Tuning a minibinder against a calponin-homology domain

A tryptophan, with its broad two-ring side chain, is the most distinctive residue on one largely helical face of our target, a calponin-homology (CH) domain-containing protein from Rhabditida.

The target sequence is: MAARTNMFKQMDRVNSSTSPRLMNPNSIKDALLRWVQSRIQGYPNVNVTNFSSSWADGMAFCALIHRFAPDAFDFNKLDAKNRRQNFELAFRVAEEHGICPLLEVDDMILMGDRPDWKCVFTYVQCFYKQFRDHP

The starting minibinder has 64 residues: MTFREAFEIIKSVAENEDHFIELVTFLFDHGFREARGRELSPEFEAEFKARLEAALEAERRARQ

Computed backbone of the complex, before any changes:
Amino acid sequence: MAARTNMFKQMDRVNSSTSPRLMNPNSIKDALLRWVQSRIQGYPNVNVTNFSSSWADGMAFCALIHRFAPDAFDFNKLDAKNRRQNFELAFRVAEEHGICPLLEVDDMILMGDRPDWKCVFTYVQCFYKQFRDHP
Amino acid sequence: MTFREAFEIIKSVAENEDHFIELVTFLFDHGFREARGRELSPEFEAEFKARLEAALEAERRARQ
Repeated sequence: MAARTNMFKQMDRVNSSTSPRLMNPNSIKDALLRWVQSRIQGYPNVNVTNFSSSWADGMAFCALIHRFAPDAFDFNKLDAKNRRQNFELAFRVAEEHGICPLLEVDDMILMGDRPDWKCVFTYVQCFYKQFRDHP
Repeated sequence: MTFREAFEIIKSVAENEDHFIELVTFLFDHGFREARGRELSPEFEAEFKARLEAALEAERRARQ
């Protein structure tokens, strides 16, 4: 366990000498979560605490893309109960703004209340990469 | 190799959260966004396979 973890951390450090903290896998996940939380501050009834259940109703995706495309739709008209509609809206607007459509609406619906965090994390990294320089 | 295929390999071989995050971060560093729905370059595929093999070998040595 420890030796294997250290080896991966060494590989990350070789890739980046300017950001050693970003080479820690748990640090990367925590940093992305905090980035999301910071960007969606002020959005009502959206509380992102993980990369699974927090994203199950699509409202977090809507808040995140709306933060970077505030004229694309009216966030206050959304309803957490309309999961499919929320995913369809968020993923469409995200693709229009350069986010690779890695995650599909049908996959999120099938995963239900506890979507695979690996899928969500991977897709949210696309948002970070696209919008990391956005004020 | 397509982006979907690479992602499924990562999910199948990753043993824990740290390992998954490292592999996915590597794929993003090599332009996942541009590989949407298309085959990844042979250069990328070779690098991905080399990293996978290195991870498996390190795991075998850690178990010894």

All structures and changes in binding described here come from computation, and none has been seen in an experiment. Each variant is built on the best design so far, called the reference, and is judged against it. Mutations are always in the binder.

The first variant makes Phe28Thr in the binder's second helix. The starting design cannot be placed reliably on the target, so the phenylalanine has no contacts to inspect. The mutation is predicted to boost binding greatly. Thr28 hydrogen-bonds to the target's Gln125 and rests against both that residue and Lys129. A small hydroxyl-bearing side chain probably suits these polar neighbours better than a bulky ring does. This variant becomes the reference.

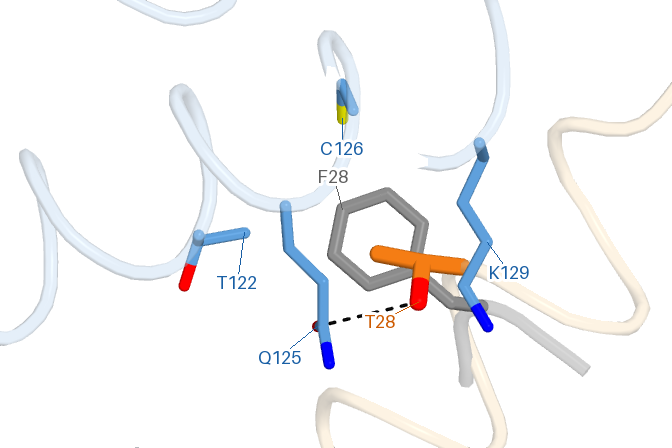
Phe28Thr beside the target's Gln125 and Lys129, with the old side chain in gray, the new one in orange and target residues in blue. The close-ups each come from a single predicted structure, whose polar contacts are dashed; some don't hold up in repeat predictions, and the text doesn't count them.

Phe3His/Phe7Asp/Ile21Phe changes three hydrophobic residues. In the first helix, Phe3 touches the target's Cys100, Leu102 and Cys126, and Phe7 its Leu102, Lys118, Cys119 and Thr122. In the second, Ile21 sits among the target's Pro25, Ile28, Lys29, Trp117 and Phe121. The combination is expected to hurt badly, and the binder no longer settles into a reliable position. Polar groups on a greasy surface and crowding at position 21 are both plausible causes, but the variant cannot separate them.

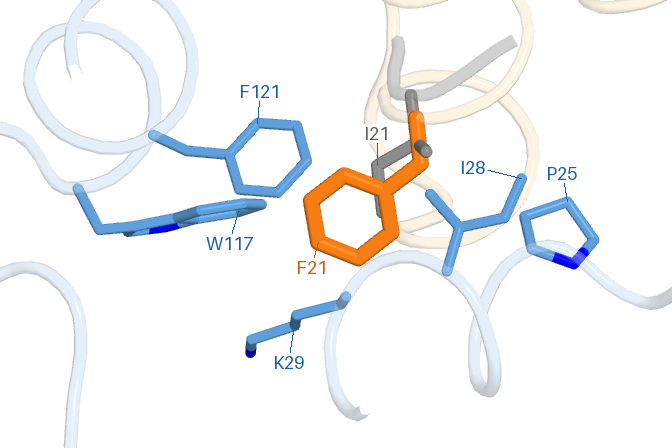
Ile21Phe among the target's Pro25, Ile28, Lys29, Trp117 and Phe121.

Ile21Tyr changes only the isoleucine in that pocket, and is predicted to diminish binding. Tyrosine keeps most of the same neighbours but loses the target's Ile28. Elsewhere, the binder's Glu17 loses its salt bridge to the target's Lys29, while its Lys11 gains a contact with Cys119. The pocket seems to fit a compact, branched side chain better than a long, flat one.

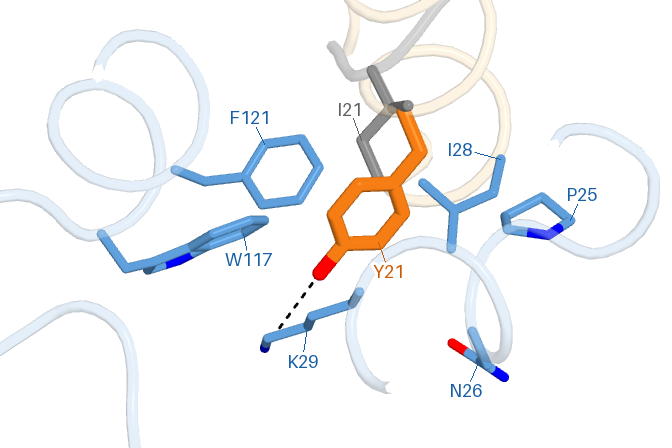
Ile21Tyr with the target's Pro25, Ile28, Lys29, Trp117 and Phe121.

Next comes Arg4Tyr/Asp29Leu/Phe32Ile. Arg4 lies against the target's Leu102 and forms salt bridges with its Glu104 and Asp107. Asp29 pairs with the target's Lys129, and Phe32, in the loop after the second helix, touches its Cys126. Predicted binding stays about the same, so the reference is kept. The binder shifts and those salt bridges disappear. Tyr4 retains Leu102, Leu29 meets the target's Tyr128 and Lys129, and Ile32 only grazes Cys126 and Lys129. New nonpolar contact may offset the lost charge pairs.

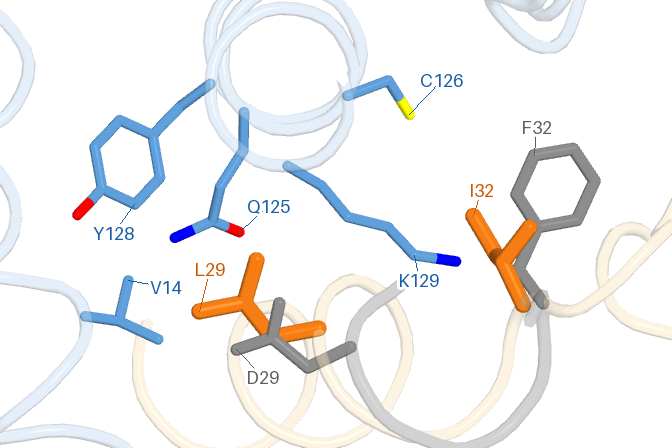
Asp29Leu and Phe32Ile near the target's Cys126, Tyr128 and Lys129, with the old binder superimposed on the new pose.

In Asp18Tyr/Phe20Leu/Arg38Met, the original Asp18 touches the target's Pro25, Phe20 lies against its Trp117 and Lys118, and the loop residue Arg38 pairs with its Glu95. Together these mutations are predicted to diminish binding sharply. Tyr18 stays on Pro25, but Leu20 loses Trp117 and Met38 finds no lasting partner. The binder moves, and its first helix sheds some contacts. Losing the aromatic contact or the salt bridge could explain this, though neither is tested alone.

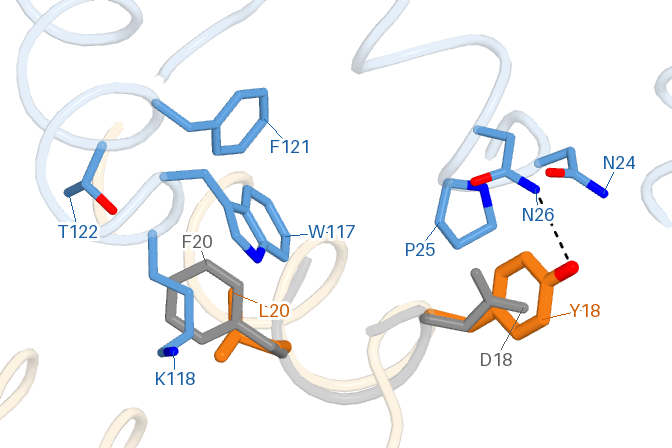
Phe20Leu and Asp18Tyr near the target's Pro25, Trp117 and Lys118.

Arg4Lys keeps the positive charge at the first-helix position that reaches the target's Leu102, Glu104 and Asp107. It is expected to help. Lys4 retains only the salt bridge to Glu104. The binder's Lys11 trades its bridge to the target's Asp116 for contact with Cys119, while Phe7 and Glu17 part from the target's Lys118 and Lys29, respectively. These contacts do not explain the gain. The reference now carries Phe28Thr/Arg4Lys.

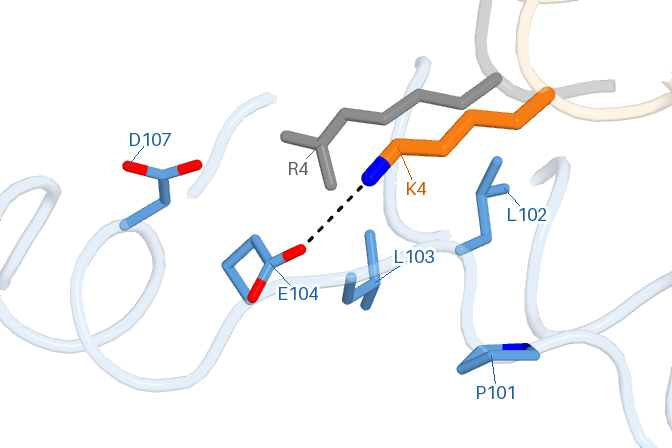
Arg4Lys with the target's Leu102, Glu104 and Asp107.

Glu17Phe/Phe20Leu/Arg36Ile alters two second-helix residues that touch the target's Trp117, with Phe20 also meeting Lys118. The loop residue Arg36 just brushes the target's Gly98. This set is expected to hurt severely, and no dependable arrangement of the complex emerges. Phe20Leu has now appeared in two large predicted losses, which casts suspicion on it without proving it responsible.

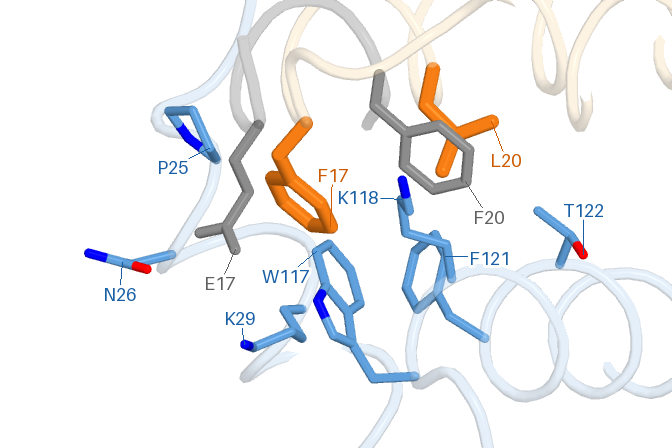
Glu17Phe and Phe20Leu around the target's Lys29, Trp117 and Lys118.

Glu17Ala/Thr25Arg/Phe32Leu again changes the glutamate beside the target's Trp117. In the reference, the binder's Thr25 hydrogen-bonds to the target's Gln125 and touches its Phe8, while Phe32 spreads over its Ile99, Cys100, Cys126 and Gln130. The variant is predicted to diminish binding greatly. Ala17 still touches Trp117, but Arg25 now lies against the target's Ile28, and Leu32 meets only Cys126 and Lys129. Neither position 25 nor Thr28 hydrogen-bonds to Gln125 any longer. That disruption is a likely contributor, although any of the three mutations may share the blame.

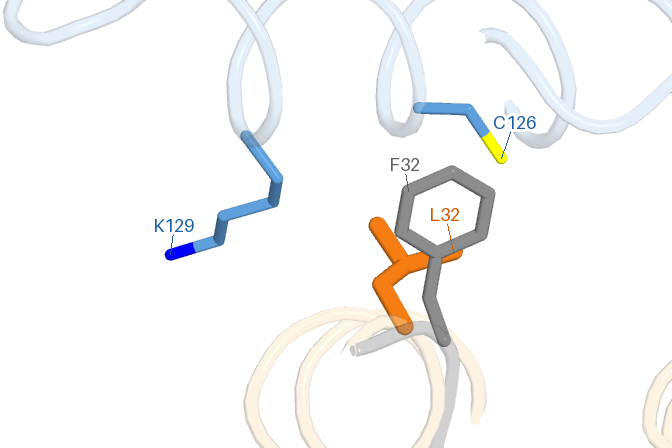
Phe32Leu beside the target's Cys126 and Lys129, with the old binder superimposed on the new pose.

Phe20Tyr adds a hydroxyl to the ring that rests on the target's Trp117 and Lys118. The addition is expected to hurt. Tyr20 keeps both contacts and even hydrogen-bonds to the target's Thr122 and the backbone of Lys118. A hydroxyl must give up water to enter an interface, and the new bonds may not repay that cost. Extra hydrogen bonds do not by themselves make a better design.

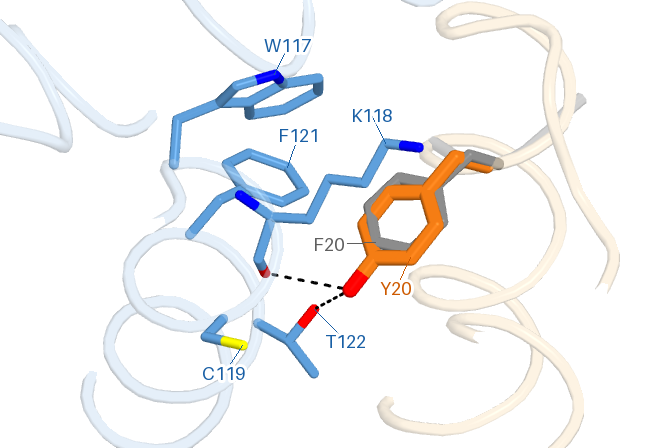
Phe20Tyr with the target's Trp117, Lys118 and Thr122.

Ile21Asn puts a polar side chain of similar size where isoleucine meets the target's Pro25, Ile28, Lys29, Trp117 and Phe121. It is predicted to diminish binding drastically, and the binder can no longer be positioned with confidence. An amide is probably a poor match for this largely nonpolar pocket. Taken with Ile21Tyr, the result suggests that both hydrophobicity and shape matter here.

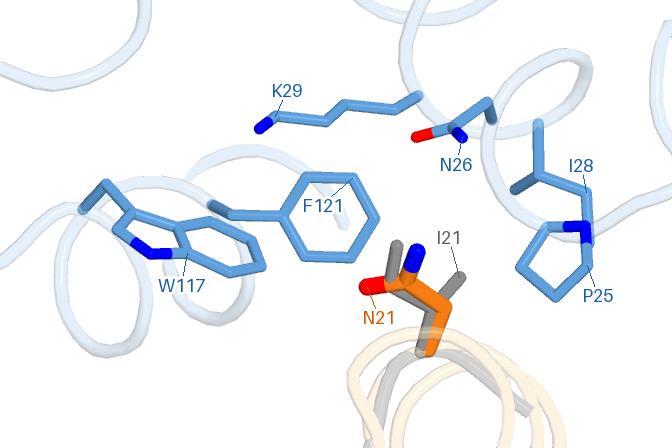
Ile21Asn, overlaid on the earlier design's pose, among the target's Pro25, Ile28, Trp117 and Phe121.

One position along, Glu22Leu removes the charge from a residue that touches the target's Pro25. Binding is expected to be essentially unchanged, and the mutation is not kept. Leucine makes the same contact with the proline, which suggests that the acid group contributes little.

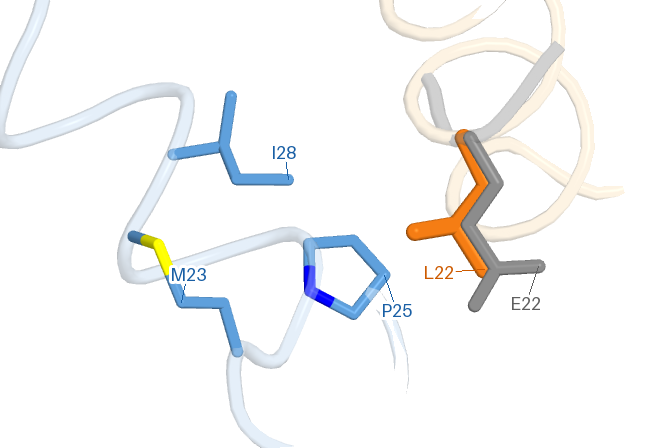
Glu22Leu near the target's Met23, Pro25 and Ile28.

Glu22Asp instead keeps the charge and shortens the side chain beside the target's Pro25. This is expected neither to help nor to hurt. Asp22 only skims the target's Pro25 and Ile28, while the binder's Phe3 and Lys4 pick up contacts with Leu102. Close packing at position 22 appears to be optional.

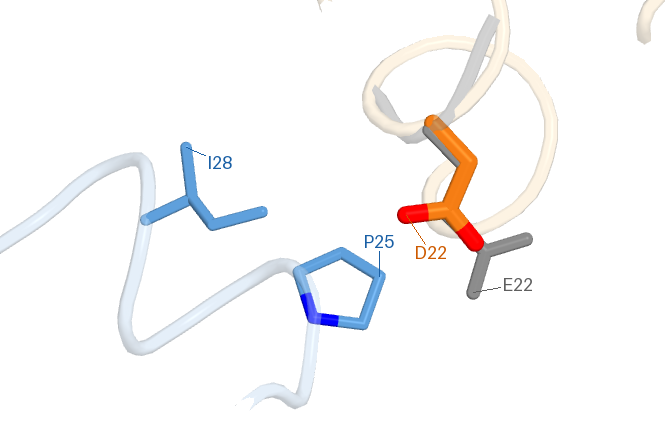
Glu22Asp beside the target's Pro25 and Ile28.

Glu22Tyr replaces the same glutamate on the target's Pro25 with an aromatic residue. It is expected to hurt a great deal. Tyr22 reaches the target's Met11 as well as Pro25, and the binder shifts, regaining salt bridges to the target's Asp116 and Lys29. The added contacts do not account for the loss. Perhaps the ring, unlike leucine or aspartate, is large enough to push the binder into a poorer overall fit.

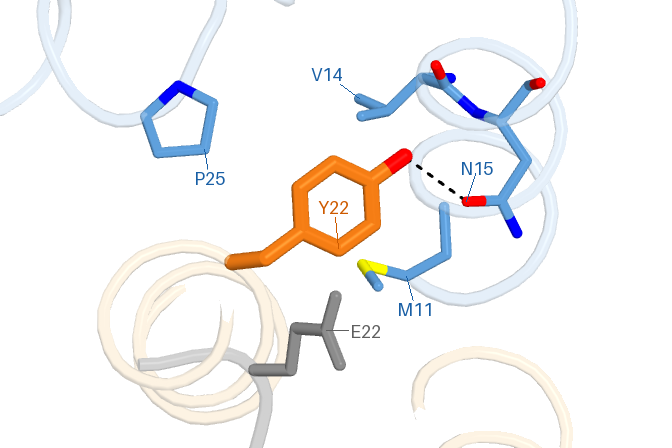
Glu22Tyr with the target's Met11, Val14, Asn15 and Pro25.

Asp29Glu lengthens the second-helix acid that pairs with the target's Lys129. Predicted binding holds about level, so the reference stands. Glu29 forms salt bridges with both Lys129 and the target's Arg132. Charge pairs near water often bring little net benefit, which may be the case here.

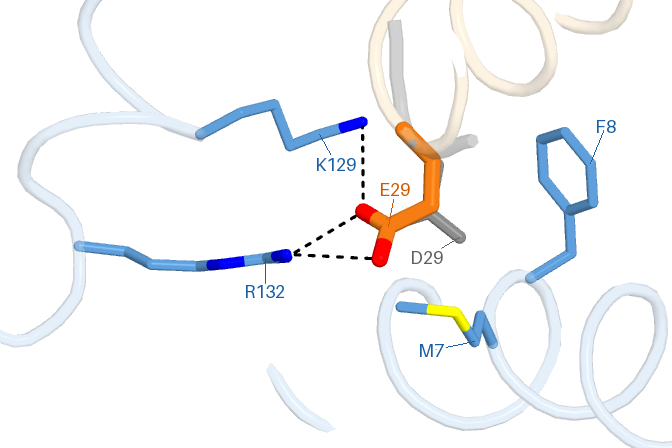
Asp29Glu with the target's Lys129 and Arg132.

Glu22Leu/Asp29Glu/Glu39Pro combines two earlier mutations with one in a loop. Glu22 touches the target's Pro25 and Asp29 its Lys129, whereas Glu39 has no lasting contact with the target. The trio is predicted to boost binding. Leu22 now meets the target's Met11 as well as Pro25, Glu29 pairs with Lys129 and Arg132, and Pro39 has no steady partner. Proline may stiffen the loop, or individually negligible gains may add up, but Glu39Pro is not tested alone. All three mutations join the reference.

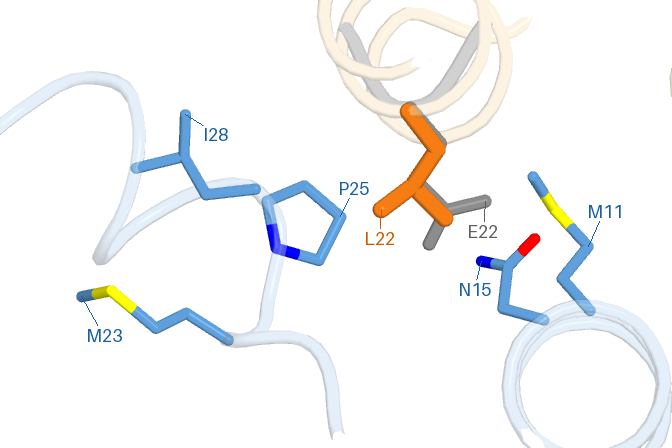
Glu22Leu near the target's Met11 and Pro25, with the old binder superimposed on the new pose.

Phe32Tyr adds a hydroxyl to the loop residue that now lies on the target's Cys126, Lys129 and Gln130. No appreciable change in binding is predicted, and phenylalanine stays. Tyr32 keeps those neighbours and hydrogen-bonds to the backbone of Lys129. The new bond may roughly balance the cost of taking the hydroxyl out of water.

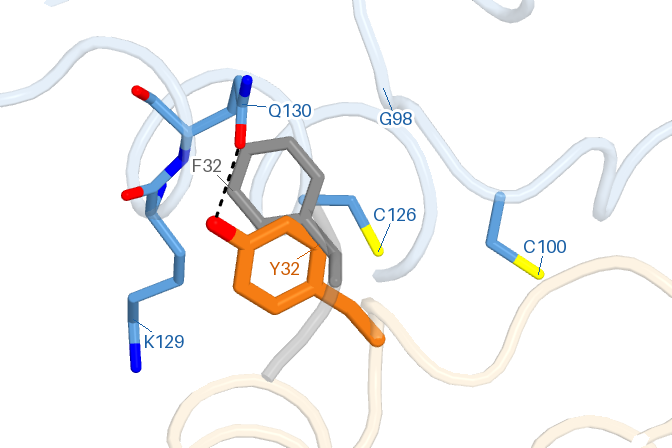
Phe32Tyr with the target's Cys126, Lys129 and Gln130.

Glu34Gly removes a loop side chain that makes no steady contact with the target. The mutation is predicted to diminish binding steeply. Gly34 brushes the target's Gly98 and Cys100, and the binder shifts. It gains contacts with the target's Phe8, Met11 and Lys118, but Phe32 leaves Cys126 and Lys129, and Lys11 leaves Cys119. Glycine makes a backbone more flexible, so it may loosen the loop that holds Phe32 in place. A residue can matter without touching the target.

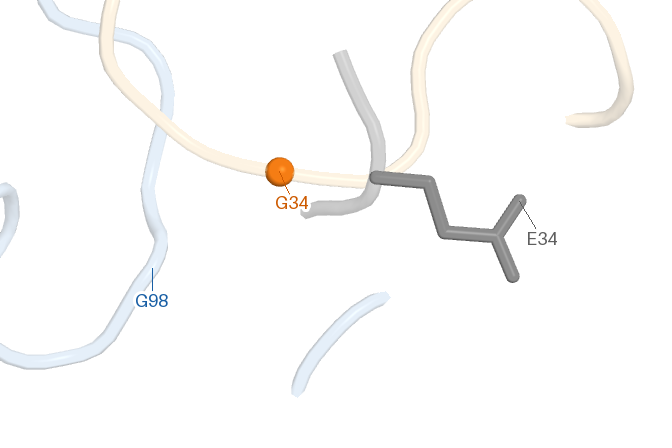
Glu34Gly near the target's Gly98.

The best design overall carries Arg4Lys/Glu22Leu/Phe28Thr/Asp29Glu/Glu39Pro. It is predicted to bind far better than the starting design, and its interface is modelled with confidence.

Its sequence is: MTFKEAFEIIKSVAENEDHFILLVTFLTEHGFREARGRPLSPEFEAEFKARLEAALEAERRARQ

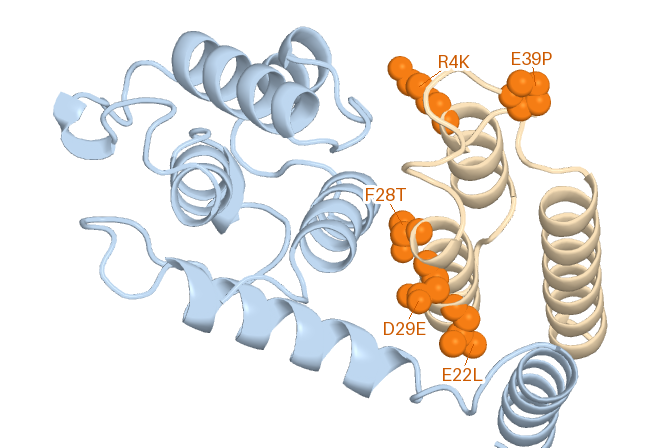
The whole final complex, with the target in pale blue, the binder in pale orange and side chains that differ from the start as orange spheres.

Against this target, the predictions favor a hydrophobic centre on the binder's second helix. Position 21 does best with a branched, nonpolar isoleucine in the pocket formed by the target's Pro25, Ile28, Lys29, Trp117 and Phe121. Position 20 favors phenylalanine against Trp117 and Lys118, with the binder's Val24 nearby on Phe121 and Thr122. The binder's Phe3 and Phe7 extend this surface over the target's Cys100, Leu102, Cys119 and Cys126, although they are changed only in combination. At position 32, phenylalanine and tyrosine serve about equally.

Beside the target's Gln125, the predictions favor small hydrogen-bonding side chains: threonine at binder position 28, the clearest single gain, and probably at 25 too. Lysine is preferred over arginine at position 4, facing the target's Glu104. An acid at 29 complements its Lys129 and Arg132 without appearing essential, and Leu22, Glu29 and Pro39 are favored as a set. The changes to avoid are phenylalanine at 28, an aromatic or polar residue at 21, tyrosine at 20 or 22, glycine at 34 and, less certainly, leucine at 20.